The target is a hemerythrin-like domain-containing protein from Bacteroidota: MNNLEWSSTYETGIGKIDNQHKNFLEIITTIQKVEKENSDVKKVMRTINELVKYAQYHFLSEENFMEEINYPEFQLHKQLHYKLIELLNIEKNNLELNQISLSHFLDFAVNWFKNHTVNEDKKIAEFFRAQI

The starting antibody Fv, numbered sequentially along each chain: VH: DVQLQESGPSLVKPSQTLSLTCSVTGDSIAYDPWSWIRKFPGNRLEYMGYVMFNDFTGYNPSLKSRISITRDTSKNQYYLDLNSVTTEDTATYYCANKKKGYWGQGTLVTVSA VL: DIVLTQSPATLSVTPGNSVSLSCRASQSIDTALHWYQQKSHESPRLLIKYASTLISGIPSRFSGSGSGTDFTLSINSVETEDFGMYFCQQFKSDALTFGGGTKLEIK

The two are predicted to dock like this:
Amino acid sequence: MNNLEWSSTYETGIGKIDNQHKNFLEIITTIQKVEKENSDVKKVMRTINELVKYAQYHFLSEENFMEEINYPEFQLHKQLHYKLIELLNIEKNNLELNQISLSHFLDFAVNWFKNHTVNEDKKIAEFFRAQI
Amino acid sequence: DVQLQESGPSLVKPSQTLSLTCSVTGDSIAYDPWSWIRKFPGNRLEYMGYVMFNDFTGYNPSLKSRISITRDTSKNQYYLDLNSVTTEDTATYYCANKKKGYWGQGTLVTVSA
Amino acid sequence: DIVLTQSPATLSVTPGNSVSLSCRASQSIDTALHWYQQKSHESPRLLIKYASTLISGIPSRFSGSGSGTDFTLSINSVETEDFGMYFCQQFKSDALTFGGGTKLEIK
């Protein structure tokens, strides 16, 4: 598993967004703890469903912020959010059907979080900082 | 015409909370970020923070443990609270909407025993 | 924090002459820099955004250049209304910082 501890390199400087990113990583850490304890698939799947619902909530909150500041790449960023949710649901279903491992699912979620945060969410924050 | 007016005490004792009000006329504070900036003796400027819709806030990390910026959209006012002040907090305090270029005239606050 | 060092601290000029004001960043900030003017007894006014983009309504004698760590505000043919303080401000990091300012004064 990749190291999931919060790093200052993930910070956007927008407190609400940063707190939501931290909460997302905490849910992933909870799933890893459940795997380590050899919990059954139903308990793992409940926590994975929480991750997906939290991602949807977070993306809506981020999208509302982008609209408020008139972020020029809003539609492209919203499409990235939609694609992630679609892929998360596909991976969740494949996990339920025993077609992928939990480790595979978590690696997907971690890598996408890091890439999206470092490469895309920081662009939103820079655009906003130019206005404040 | 949009106008921003800072109000509050001109003298605050060390360890107290500095509280200022920005009253806005001619535009609604429900939209845009609304900021506080201060200018120290010697003309150094410091960005303090902002508040915006849904009460999103962002603070200068150097102030984060003691600053709070809030708003009341029904009064069209927003506020600065700075806790545990010292003489180093003596400055002219401005409220601003930097996106639209609106600034108050500034209010001098002196922190002295 | 990203430190912005402005030089000179004071620049004396005869109206009609041209000047350049320097802002140097302690690390690369790409073009994430604004220039502000503050005349006596006035609030700051944005002149240049993103290092080089002139704000609508600002006279064309003002221009900005630079990227990375070294930035310049140029004023061609200084007018008496231009005297005052000039500040650079970076927005590359969430700790927004200003330079110490350059005072432009009549020689």

All structures and binding changes here are computed predictions, not measurements.

The first mutant combines heavy-chain Tyr31Arg, Phe53Lys and Phe56Asp, and it ranks better than the start. Heavy-chain Phe53 lies against target Phe65 and Glu68. The lysine gives up Phe65 but forms a salt bridge with Glu68, a plausible source of the gain. Heavy-chain Asp56 loses the old ring's contacts with target Lys16 and Phe65, while position 31 only grazes Glu68 either way. All three mutations carry forward in the incumbent, the best design so far.

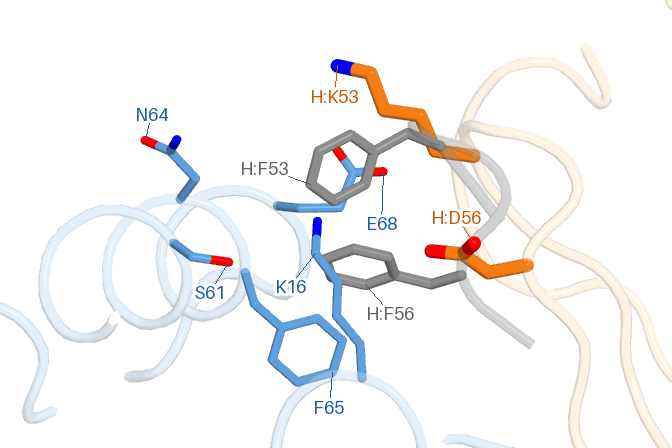
Heavy-chain Phe53Lys and Phe56Asp, with old side chains in gray, new ones in orange, and target residues including Lys16, Phe65 and Glu68 in blue. In every panel, a dashed line is a polar contact in that particular model; the text goes by what most predictions agree on, which may be fewer bonds.

Heavy-chain Lys53Asn with Lys98Leu ranks worse than the incumbent. Asn53 keeps a hydrogen bond to target Glu68 but cannot form the salt bridge. Leu98 still touches target Ile132 but lacks the lysine's hydrogen bond to its backbone. Both mutations remove a positive charge from a polar contact, so either could be responsible.

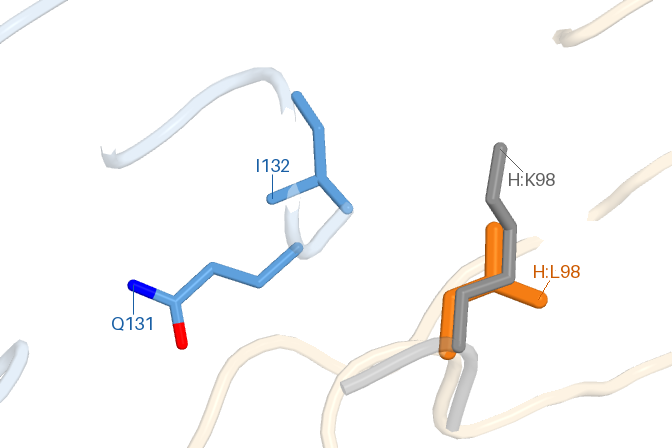
Heavy-chain Lys98Leu beside target Gln131 and Ile132.

Combining heavy-chain Lys53Asn with light-chain Phe91Met and Leu96Ile gives a mutant that ranks far worse. In the incumbent, light-chain Phe91 rests on target Glu126, Arg129 and Ala130, and light-chain Leu96 on Arg129 and Ile132. The mutant cannot be placed reliably on the target, so there are no new contacts to compare. A poorer fit against this helix is only a guess.

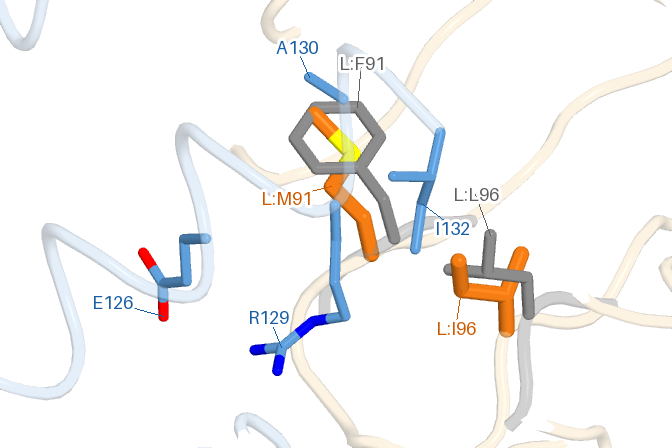
Light-chain Phe91Met and Leu96Ile with target Glu126, Arg129, Ala130 and Ile132.

Heavy-chain Tyr50Arg, Met52His and Lys99Thr together also rank far worse. Arg50 still reaches target Phe128 and Ile132, while His52 keeps Phe128 but loses target Phe65. Thr99 retains the backbone pairing with target Gln131 and even adds a hydrogen bond. The likelier problem is therefore in CDR-H2, where more polar side chains now face a hydrophobic patch.

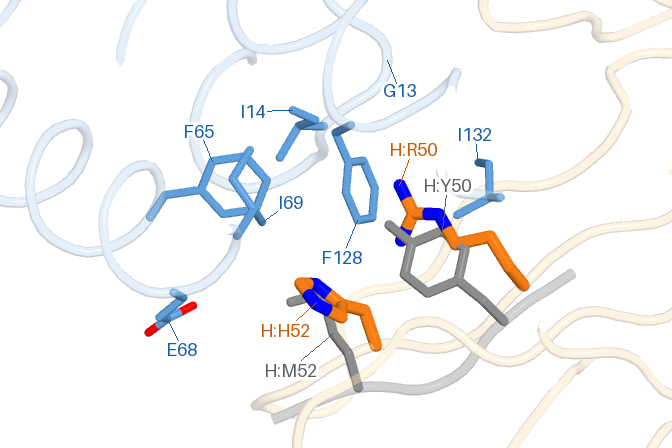
Heavy-chain Tyr50Arg and Met52His near target Phe65, Phe128 and Ile132.

The mutant pairing heavy-chain Tyr50Pro with light-chain Phe91Tyr ranks worse. The proline keeps target Ile132 but loses Phe128, and the new tyrosine loses target Glu126. Elsewhere, heavy-chain Pro33 leaves Phe128, the heavy-chain Lys53 salt bridge breaks, and heavy-chain Lys99 loses its backbone bond to target Gln131. New contacts with target Glu68 and Ile132 apparently do not compensate. Proline may distort the start of CDR-H2, though it is not tested alone.

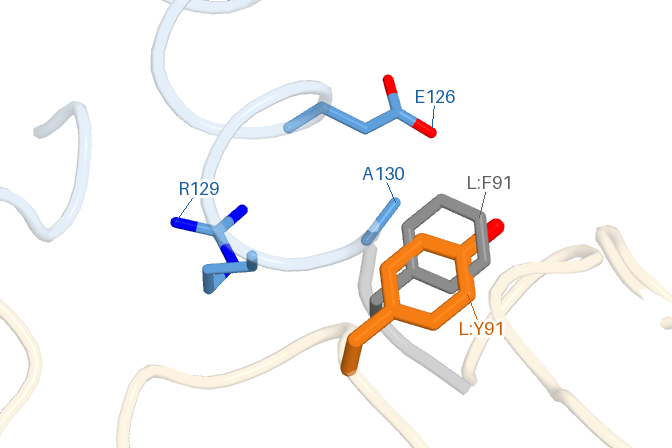
Light-chain Phe91Tyr with target Glu126, Arg129 and Ala130.

With heavy-chain Arg31Tyr and Asn54Gly plus light-chain Asp94Asn, the design ranks about the same, and the incumbent stays. Neither heavy-chain position has much contact with the target before or after. Light-chain position 94 exchanges contact with target Gly13 for a hydrogen bond to Arg129, which may be an even trade.

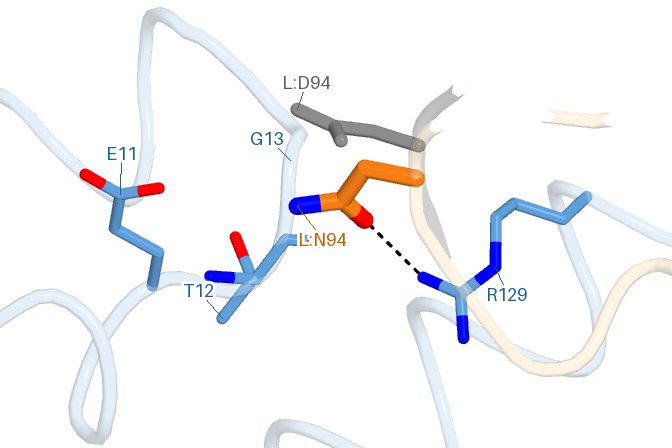
Light-chain Asp94Asn with target Glu11, Thr12, Gly13 and Arg129.

Heavy-chain Lys99Glu with light-chain Phe91Tyr ranks worse. Both new residues keep their predecessors' contacts, at target Gln131 and around Arg129 respectively, so the direct contacts do not explain the drop. The visible losses are indirect: heavy-chain Met52 leaves target Phe65, and light-chain Tyr50 leaves target Ala130. The charge reversal or the added hydroxyl may shift how the antibody sits.

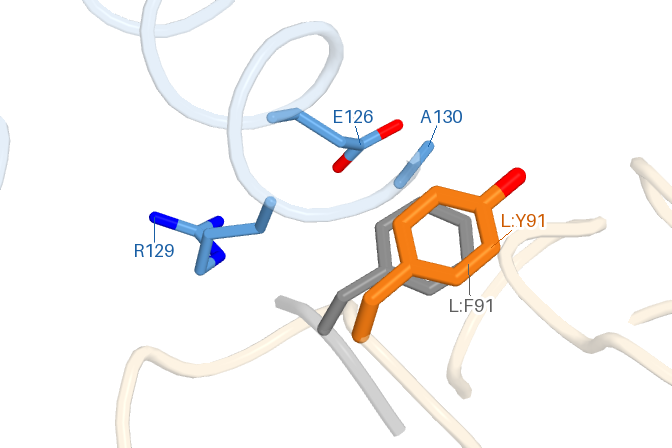
Light-chain Phe91Tyr alongside target Glu126, Arg129 and Ala130.

Light-chain Phe91Met and Ser93Gly, both in CDR-L3, rank far worse as a pair. Their backbone hydrogen bonds to target Arg129 survive, but Met91 misses target Glu126, and light-chain His34 loses its hydrogen bond to the backbone of target Ala130. Light-chain Asp94 gains a salt bridge to Arg129 and heavy-chain Tyr47 a hydrogen bond to target Ile132, without rescuing the mutant. Replacing a rigid ring and introducing glycine could both loosen the loop.

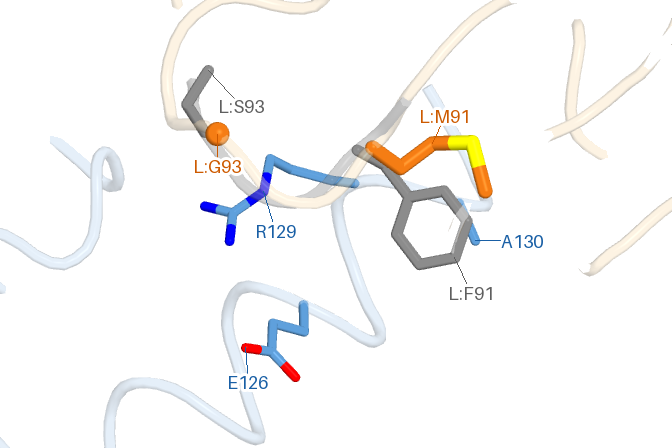
Light-chain Phe91Met and Ser93Gly with target Glu126, Arg129 and Ala130.

Heavy-chain Ser35Ile with light-chain Asp94Ile ranks better and becomes the incumbent. Heavy-chain Ile35 rests against target Ile132, which the serine hardly reaches. Light-chain Ile94 spreads across target Glu11, Thr12 and Gly13, where the aspartate touches only Gly13. It also removes a negative charge that sits near Glu11 in the starting design. Meanwhile, heavy-chain Asp56 meets target Lys16, and heavy-chain Thr57 forms a backbone-to-backbone hydrogen bond with target Gly15. Fuller packing probably helps, but the credit cannot be divided between the two mutations.

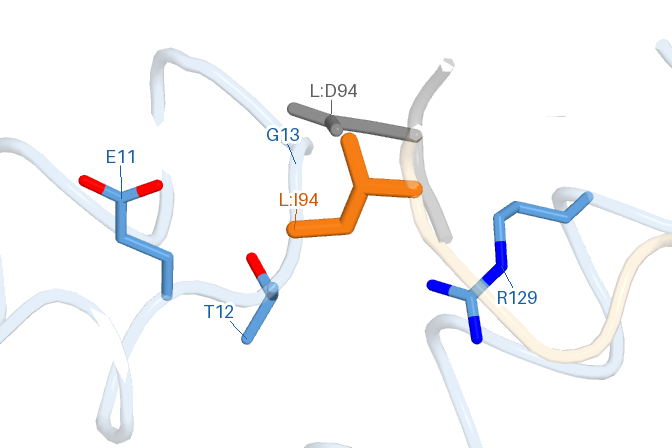
Light-chain Asp94Ile beside target Glu11, Thr12, Gly13 and Arg129.

Adding heavy-chain Pro33Leu and light-chain Ala32Thr and Tyr50Arg makes the design rank worse. Heavy-chain Leu33 keeps the proline's contacts with target Phe128 and Ile132. On the light chain, Thr32 now presses on target Glu126, and Arg50 abandons target Ala130 for a salt bridge to the same glutamate. Light-chain Lys92 loses its own bridge to Glu126, suggesting that the arginine merely displaces an existing partner. The backbone bond between heavy-chain Lys99 and target Gln131 goes too.

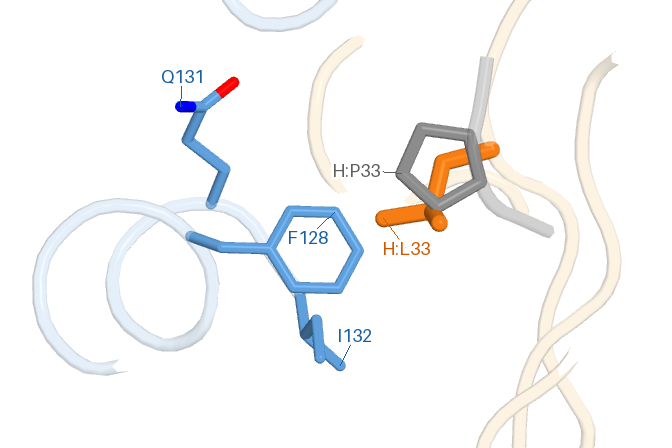
Heavy-chain Pro33Leu with target Phe128, Gln131 and Ile132.

The mutant pairing heavy-chain Asn54Gly with light-chain Ala95Ser ranks better, and both mutations join the incumbent. Their contacts do not say why: Asn54 only brushes target Lys16, and neither new residue touches the target consistently. An effect on loop shape is possible, since glycine allows turns that other residues resist. Asn54Gly also appears in the earlier mutant that ranks about the same, so it cannot be assumed to help by itself.

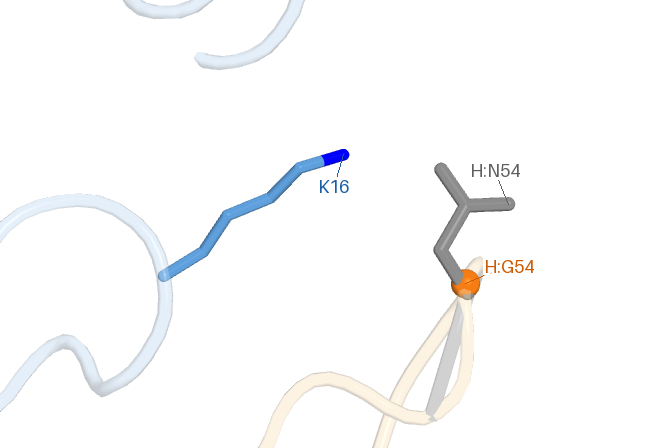
Heavy-chain Asn54Gly near target Lys16.

With heavy-chain Tyr50Met and Gly58Thr, the design ranks far worse. Locally little changes, as Met50 still meets target Phe128 and position 58 still skims target Gly13. However, heavy-chain Asp56 and Thr57 lose their hydrogen bonds to the backbone of target Lys16 and Gly15. Heavy-chain Arg31 also loses the salt bridge it makes with target Glu68 in the incumbent. The tyrosine ring, the glycine or both may hold CDR-H2 in position.

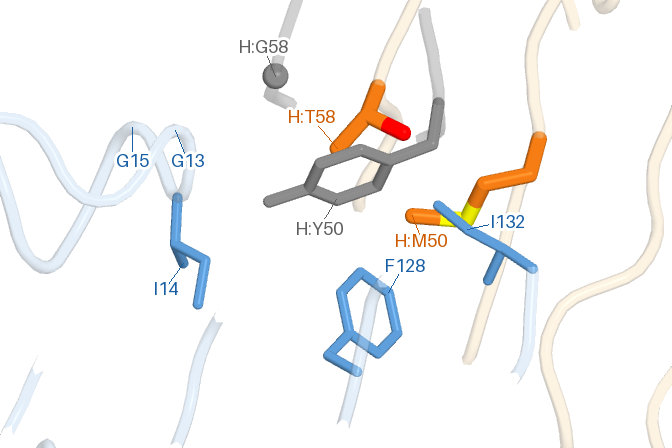
Heavy-chain Tyr50Met and Gly58Thr with target Gly13, Gly15, Phe128 and Ile132.

Heavy-chain Lys53Arg and Lys99Asn plus light-chain Ile94Leu rank worse. Heavy-chain Arg53 preserves the salt bridge to target Glu68, whereas Asn99 touches target Gln131 without the backbone hydrogen bond. Light-chain Leu94 covers target Thr12 and Gly13 but no longer Glu11. These losses are the likelier causes, and a new hydrogen bond from heavy-chain Asp56 to target Gly15 does not seem to offset them.

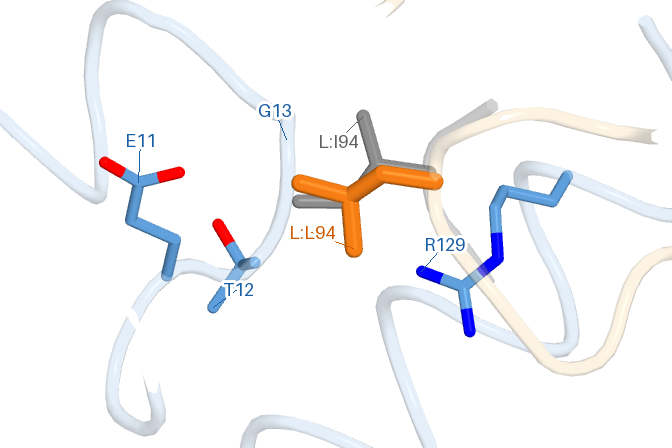
Light-chain Ile94Leu with target Glu11, Thr12, Gly13 and Arg129.

Combining heavy-chain Tyr50Arg with light-chain Tyr50Thr produces a mutant that ranks far worse. The arginine keeps target Phe128, adds Ile132 and hydrogen-bonds to the backbone of target Gly13, while the small threonine loses target Ala130. The heavy chain also gives up its Lys53 salt bridge, the packing of Asp56 on target Lys16, and the Thr57 bond to target Gly15. Extra contacts at one position can evidently come with a poorer fit overall, perhaps here because a charge sits against hydrophobic residues.

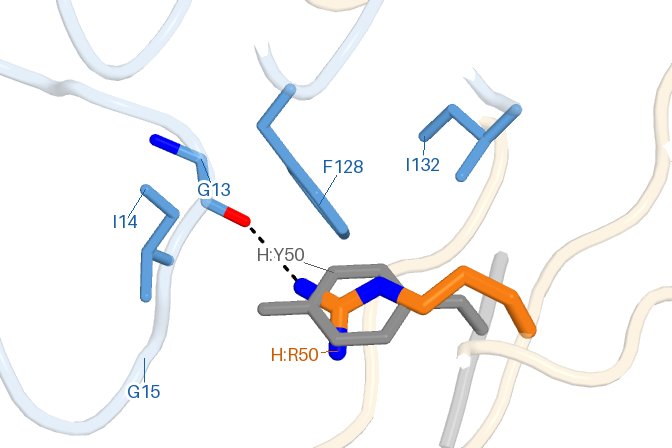
Heavy-chain Tyr50Arg with target Gly13, Phe128 and Ile132.

Heavy-chain Asp56Leu with light-chain Ile94Val ranks worse. The leucine reaches target Phe65 but drops the aspartate's packing and hydrogen bond at target Lys16. The valine touches the same target loop residues as isoleucine, and heavy-chain Arg31 gains contacts with target Glu68. The lost Lys16 interaction is the more visible suspect, although valine's smaller surface could also matter.

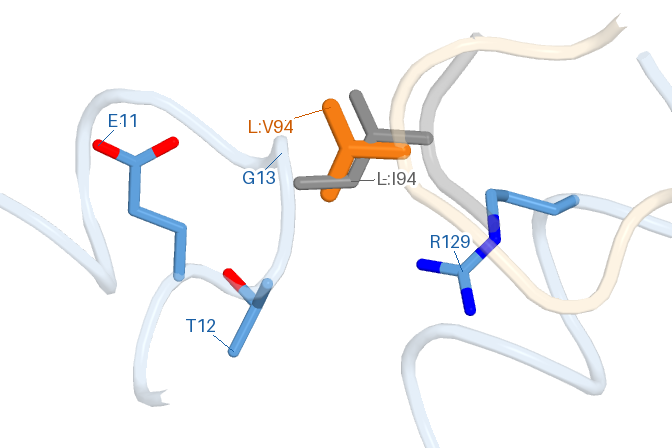
Light-chain Ile94Val with target Glu11, Thr12, Gly13 and Arg129.

The overall best design carries heavy-chain Tyr31Arg, Ser35Ile, Phe53Lys, Asn54Gly and Phe56Asp, with light-chain Asp94Ile and Ala95Ser. It ranks far better than the start, and its interface is predicted with confidence.

Its sequence: VH: DVQLQESGPSLVKPSQTLSLTCSVTGDSIARDPWIWIRKFPGNRLEYMGYVMKGDDTGYNPSLKSRISITRDTSKNQYYLDLNSVTTEDTATYYCANKKKGYWGQGTLVTVSA VL: DIVLTQSPATLSVTPGNSVSLSCRASQSIDTALHWYQQKSHESPRLLIKYASTLISGIPSRFSGSGSGTDFTLSINSVETEDFGMYFCQQFKSISLTFGGGTKLEIK

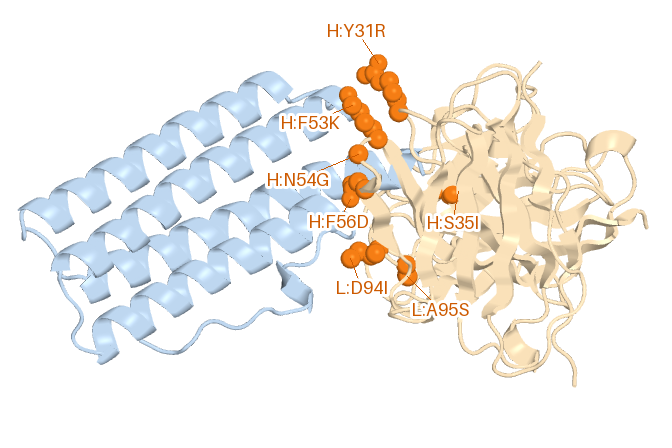
The whole final complex, with the target in pale blue, the binder in pale orange, and side chains that differ from the start as orange spheres.

Against this target, the predictions favor a binder that covers the stretch from Glu126 to Ile132 with aromatic and hydrophobic side chains. Heavy-chain Pro33, Tyr47, Tyr50 and Met52 cover the patch formed by target Phe65, Phe128 and Ile132, while light-chain Tyr50, Phe91 and Leu96 gather around target Arg129 and Ala130. Polar contacts frame this packing. Light-chain Lys92 pairs with target Glu126, the CDR-L3 backbone holds Arg129, and light-chain His34 bonds to Ala130. Heavy-chain Lys98 and Lys99 bond to the target backbone at Ile132 and Gln131.

Around that core, the predictions favor positive side chains at heavy-chain 31 and 53 facing target Glu68, and heavy-chain Asp56 and Thr57 hydrogen-bonding to target Lys16 and Gly15. They also favor isoleucine at light-chain 94, lying across the target loop from Glu11 to Gly13.

The main things to avoid are replacing heavy-chain Tyr50 or light-chain Phe91, and changing the heavy-chain lysines at 53, 98 and 99. Every mutant that does so ranks worse or far worse, even when it gains new contacts. Because the mutations always come in groups, these are predicted preferences drawn from combinations, and no single residue's effect is established.